Client: A lone tryptophan sits in a loop at this site on an ASCH domain protein from Micrococcaceae. What does a nanobody need to fit there?

Target: MQRIEFVQPGELRDRIIASVLSGKKTATSRLAAIFDLEQKEISKPGDRYEVVDSNGSVAGIIEIDEVRIMPLADVGEDVSSAEGGFFEGIEDWRRVHVQGWQSYAAAIQGATSDPNWSITDDTPVVVRFFHLVE

Starting nanobody: QVQLVESGGGLVQAGGSLRLSCAASGFTQSPIIMYWYRQAPGKEREWVAAIARDGSVTEYADSVKGRFTISRDNAKNTVYLQMNSLKPEDTAVYYCYVFRLGQYWGQGTQVTVSA

Co-folded model of the target and the binder:
């Protein structure tokens, strides 16, 4: 069974996991380019992931319900509402994700030898909707 | 050397169908996602559809949903766009796009839908 890790271990991960376990967080978003960099298949409906806590233990299991691939600009309020209560609307969601994804921008720039590659409105994003398996 | 070569464009009457193909070559590892974009005269290039490598996830722009179908043949490293119920508004140059250790665009194929 595949594993999913939300951010680095610590307080933020613990809050995200709590939101997953309560059912408040039912979606997660990732740059599509990261799947290609890692040569990992896009998630599909029915895939299950072990949710890893800050101690490296399994905190729960999620099952993928829906996967969308869309430009960053097309991500809407249904996604921001599903991402666990951390965002005040889609504009806050977009700002936080673009900022947080800057660390991946450096990896992508290196891998493509394009120092000007950046996240734009047209940048593909993978959104995965899920539920906690009970 | 990476190449993306589109084919299947042409002139068609409204309500008609076309099937576009894009053959990708020169990749040492196959792209995880393949995309179609289009650009109408005087407009910005817009995303049309995307497909994951195993074909299990597909997505479409709202303007083409229900009329266009993206598919993929990994043995031929080729992505297809079946376009049905074509409208004059679908008139554009259609491009395939791949991100795989770089951004790669085909040269495009013209689709013209007459009223």

Consultant: Every structure and binding outcome here is computed, not measured. Numbering runs sequentially along each chain, without an antibody scheme. Each step alters the best binder so far, the reference.

Client: Step 1 makes the substitutions I32V in CDR1 and Q103S in CDR3. Is binding up, down or flat?

Consultant: Predicted far down, so the start remains the reference. Binder I32 rests against target F35, D36, Q39 and I42, and binder Q103 against that tryptophan, target W117. Both side chains shrink, but the variant has no reliable placement, so contacts cannot explain the drop.

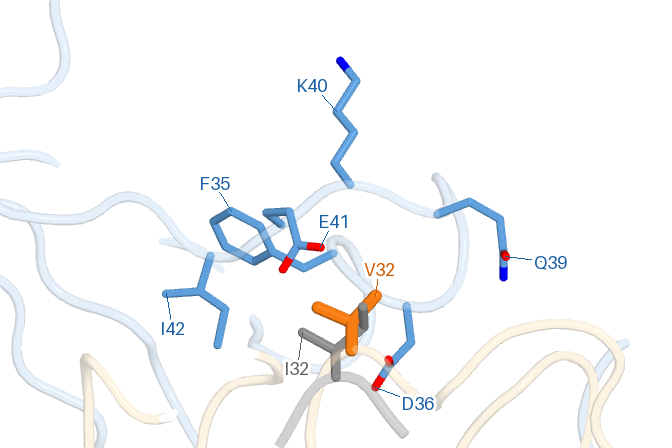
I32V beside target F35, D36, Q39 and I42, with the old side chain gray, the new orange and target residues blue. Throughout, dashed lines are the polar contacts of just the one model drawn; the text counts only contacts that most of the models share.

Client: Step 2 combines D54G and G55S in CDR2 with Q103S. Stronger or weaker than the reference?

Consultant: Stronger in the prediction, and all three carry forward. Binder D54 lies near target E41, so glycine plausibly relieves repulsion between two acids, though that change isn't isolated. Neither new CDR2 residue makes a lasting contact, binder S103 only grazes target W117, and binder F99 loses target T112.

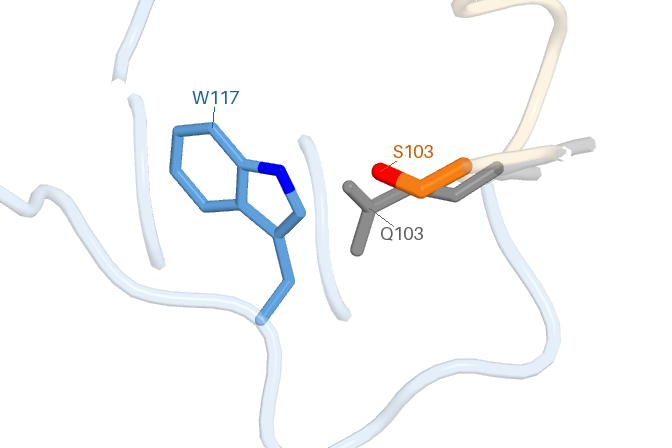
Q103S beside target W117.

Client: What happens in step 3, with S30P and I32V in CDR1?

Consultant: Predicted binding falls sharply, and the reference stands. Binder S30 only brushes target Q39, while binder I32 nestles among target F35, D36, Q39 and I42. No dependable complex emerges, leaving the cause unclear.

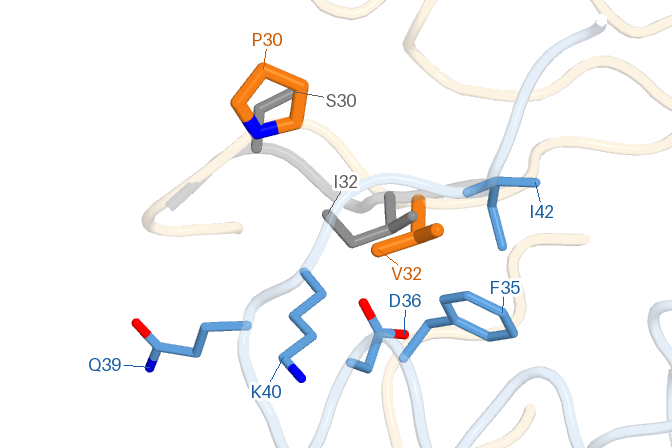
S30P and I32V near target F35, D36, Q39 and I42.

Client: A claim for step 4: I33T with A52P binds better. Agree or disagree?

Consultant: Disagree; it is modelled as far worse, with no settled pose, and is dropped. Binder I33 lies against target I42 and I69, and binder A52 against target I42. Threonine may be too polar for that greasy patch, or proline may distort CDR2.

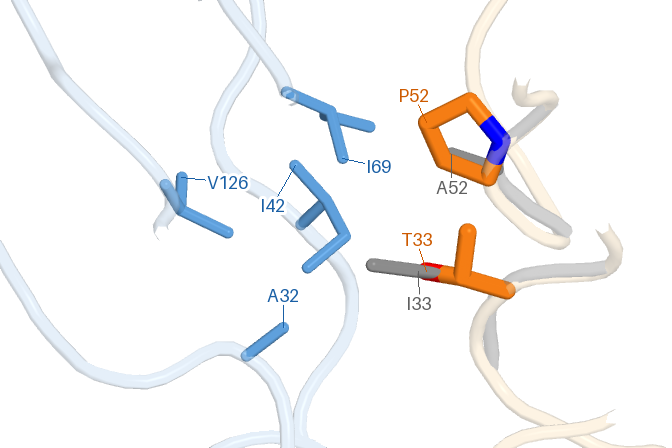
I33T and A52P laid onto the earlier pose, near target I42 and I69.

Client: Step 5 brings S30T, Y35R and G102A. Up, down or flat?

Consultant: Far down by prediction, so none is kept. Binder Y35 packs against target P124, whereas binder S30 and G102 merely skim target Q39 and T112. Trading a ring for a charge beside proline could be costly, but the variant's placement is too uncertain to say.

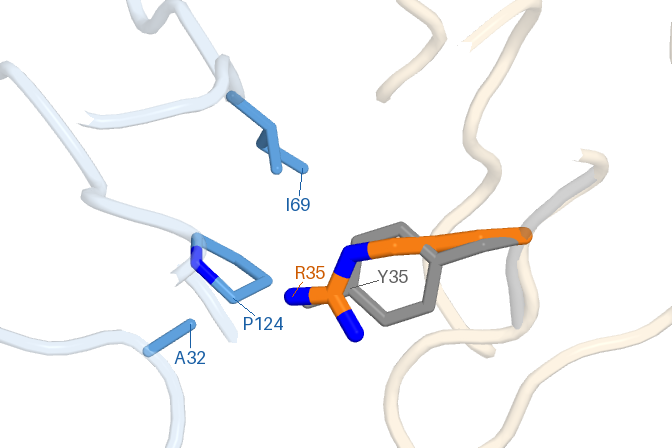
Y35R laid onto the earlier pose, near target A32, I69 and P124.

Client: Step 6 has I32V, S56G and L101G. Stronger or weaker?

Consultant: Predicted stronger, making this the reference. Binder V32 keeps target F35, D36 and I42, and its backbone hydrogen-bonds to that aspartate. The glycines replace side chains that hardly engage. Binder S55 now bonds to the backbone of target I42 and leans on target K44, while binder F99 gains target L37 and binder R100 loses target Q39. Perhaps the glycines let the loops settle. Valine, present in two earlier losses, evidently suits this context.

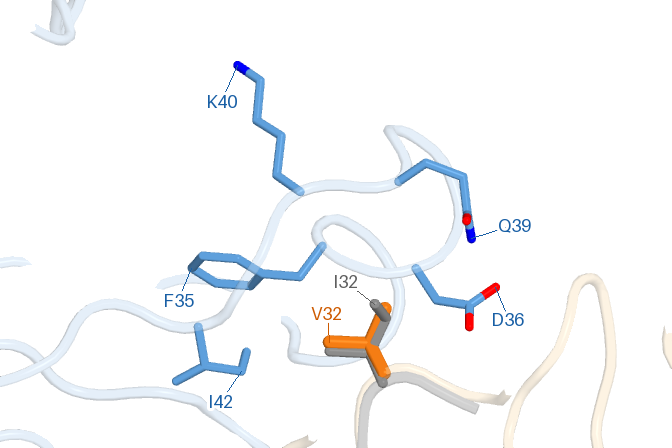
I32V beside target F35, D36, Q39 and I42.

Client: What happens with R53Y and G102W in step 7?

Consultant: Binding is expected to drop steeply, so both are discarded. Tyrosine cannot reproduce the salt bridge from binder R53 to target E41, and tryptophan may crowd the spot where binder G102 grazes target T112. With no trustworthy pose, either remains a suspect.

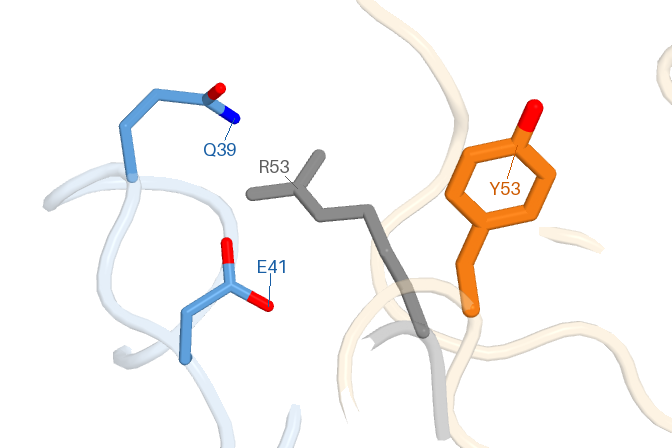
R53Y laid onto the earlier pose, near target Q39 and E41.

Client: For step 8, suppose I claim S55G with S103E binds better. Do you agree?

Consultant: No, it is predicted far worse, and the reference holds. Glycine gives up binder S55's contacts with target I42 and K44. Binder E103 lies against target W117 but brings negative charge near target D114. Hydrogen bonds from binder R100 to the target D36 backbone and from binder Y104 to target S113 also vanish. Repulsion and lost bonds may both contribute.

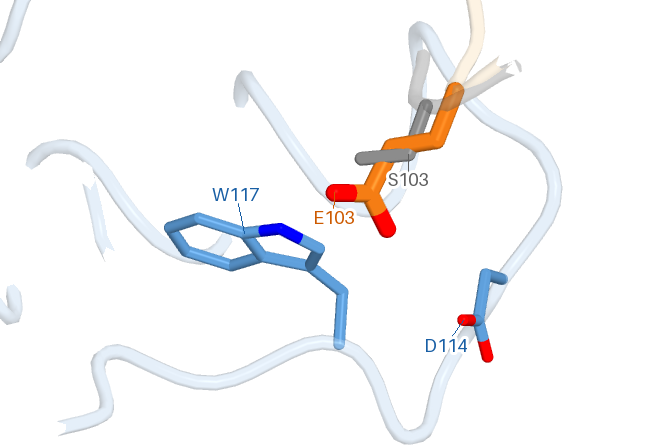
S103E beside target D114 and W117.

Client: Step 9 makes A52Y, E59L and R100G. Up, down or flat?

Consultant: Computed binding is far down, and nothing carries forward. Glycine removes binder R100's salt bridge and hydrogen bond to target D36. Tyrosine may not fit where binder A52 meets target I42, and leucine alters binder E59's contact with target I69. No reliable structure separates these possibilities.

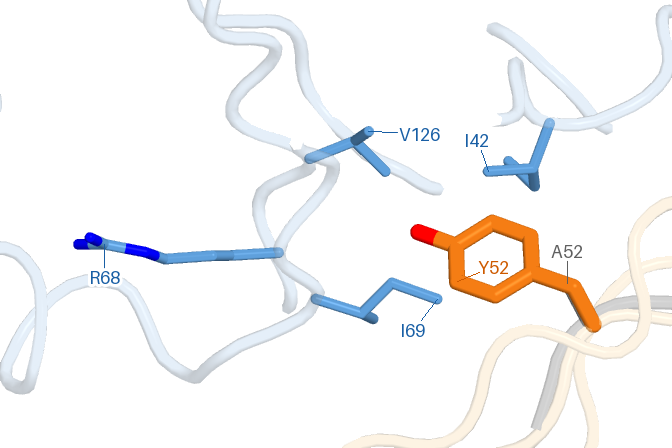
A52Y laid onto the earlier pose, near target I42, R68, I69 and V126.

Client: Is step 10, V32S with S103Y, stronger or weaker?

Consultant: Much weaker as modelled, and it is set aside without a clear pose. Serine probably covers target F35 and I42 less well than binder V32 does. Tyrosine also adds bulk where binder S103 just reaches target D114 and W117.

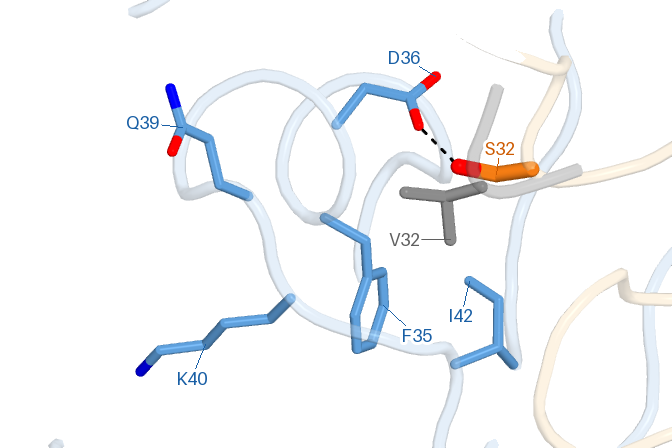
V32S beside target F35, D36 and I42.

Client: What happens in step 11, with S30P and Y104F?

Consultant: Predicted binding rises, and both join the reference. Binder residue 30 has no steady contact before or after, and phenylalanine loses binder Y104's hydrogen bond to target S113. The backbones of binder G54 and G101 gain bonds to target E41 and S113, respectively, while binder R100 loses its bond to the target D36 backbone. The benefit looks indirect, perhaps through loop shape, and neither substitution can claim it alone.

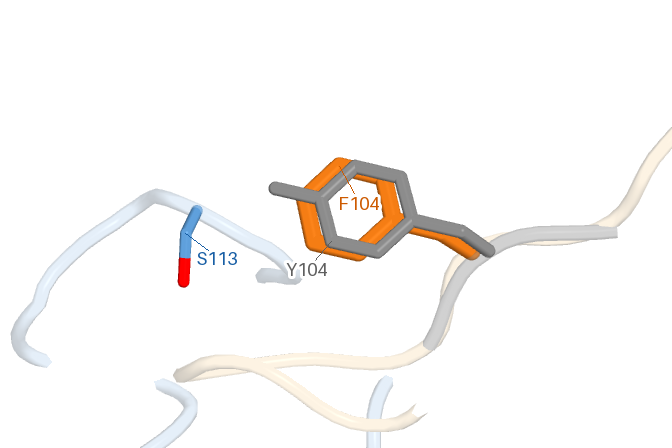
Y104F beside target S113.

Client: Step 12's claim is that F99M with R100N binds better. Agree or disagree?

Consultant: Disagree; the prediction is far worse, so the reference stays. Binder F99 spans target A33, D36, L37, I108 and W117, and binder R100 pairs with target D36. Methionine lacks the flat ring and asparagine the charge, which may be why no convincing complex forms.

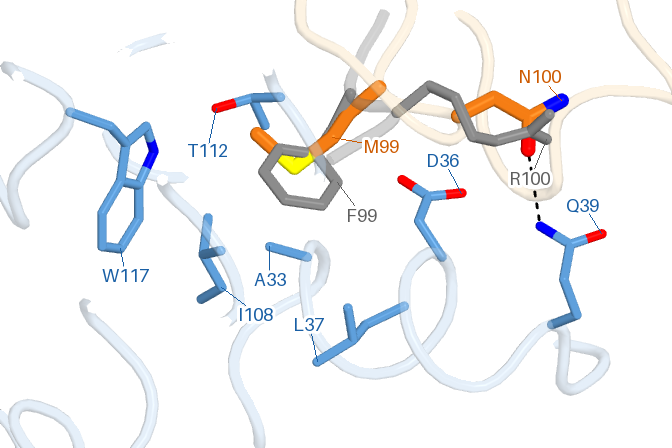
F99M and R100N near target A33, D36, L37, I108 and W117.

Client: Step 13 pairs V32Y with S55G. Up, down or flat?

Consultant: Predicted far down, with no firm placement, and neither is retained. Tyrosine may overfill binder V32's space among target F35, D36 and I42, while glycine again removes the serine that meets target I42 and K44.

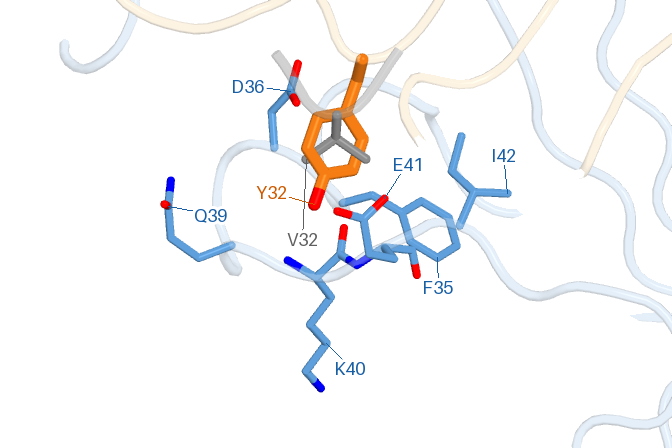
V32Y beside target F35, D36 and I42.

Client: Step 14 combines V32P, V57I and S103E. Stronger or weaker?

Consultant: Far weaker by prediction, leaving the reference unchanged. Binder P32 keeps only target D36, and proline has no backbone NH to donate. Binder I57 holds target V67 but loses target K44. Binder E103 still touches target W117, but forfeits serine's hydrogen bonds to it and target D114, whose charge likely repels glutamate. Binder A50 and R53 also lose contacts, and gains at binder E59 and G101 apparently don't compensate.

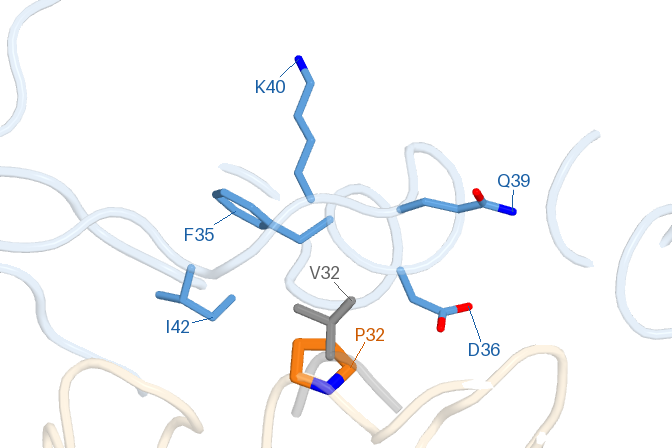
V32P beside target F35, D36 and I42.

Client: What happens in step 15, with F99Y, G101L and G102S?

Consultant: Expected binding falls a long way, and all three are dropped. Tyrosine brings a hydroxyl into binder F99's largely nonpolar surroundings. Binder G101 bonds to target S113 and binder G102 skims the same loop, so side chains might crowd it. Without a credible pose, these remain inferences.

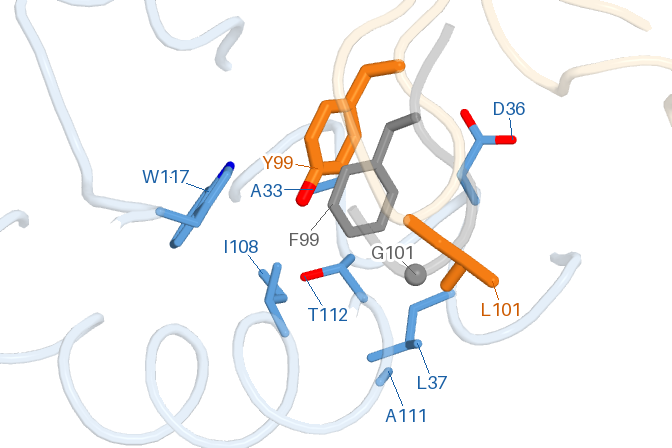
F99Y and G101L near target A33, D36, L37, I108 and W117.

Client: Which design is best overall?

Consultant: The one from step 11, predicted to bind far better than the start. It carries S30P, I32V, D54G, G55S, S56G, L101G, Q103S and Y104F.

Final nanobody: QVQLVESGGGLVQAGGSLRLSCAASGFTQPPVIMYWYRQAPGKEREWVAAIARGSGVTEYADSVKGRFTISRDNAKNTVYLQMNSLKPEDTAVYYCYVFRGGSFWGQGTQVTVSA

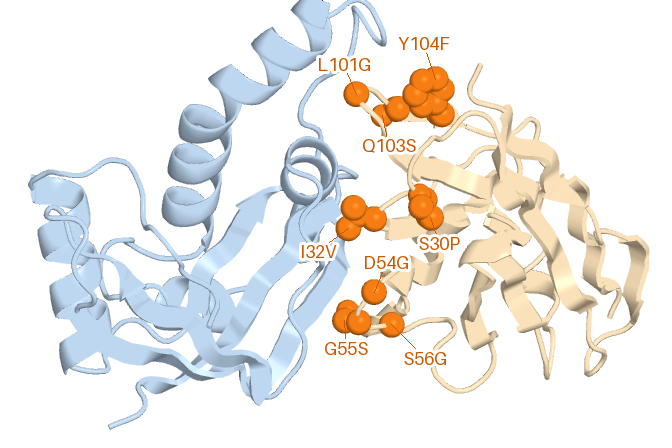
The final complex, with the target pale blue, the binder pale orange and side chains that differ from the start as orange spheres.

Client: What does this target want from a binder?

Consultant: The predictions favor compact nonpolar side chains at binder 32, 33 and 52, covering target F35, I42 and I69. They favor aromatic rings at binder 35, against target P124, and at binder 99, where phenylalanine reaches target L37, I108 and W117. Binder R53 and R100 complement target E41 and D36. Small residues complete the fit: binder G54 and G101 bond through their backbones, and binder S55 and S103 add further hydrogen bonds.

Since substitutions come in groups, individual preferences are inferred. With that caution, the predictions argue against acids near target E41 or D114, losing either arginine, serine, proline or tyrosine at binder 32, and added bulk at binder 52, 101 or 102.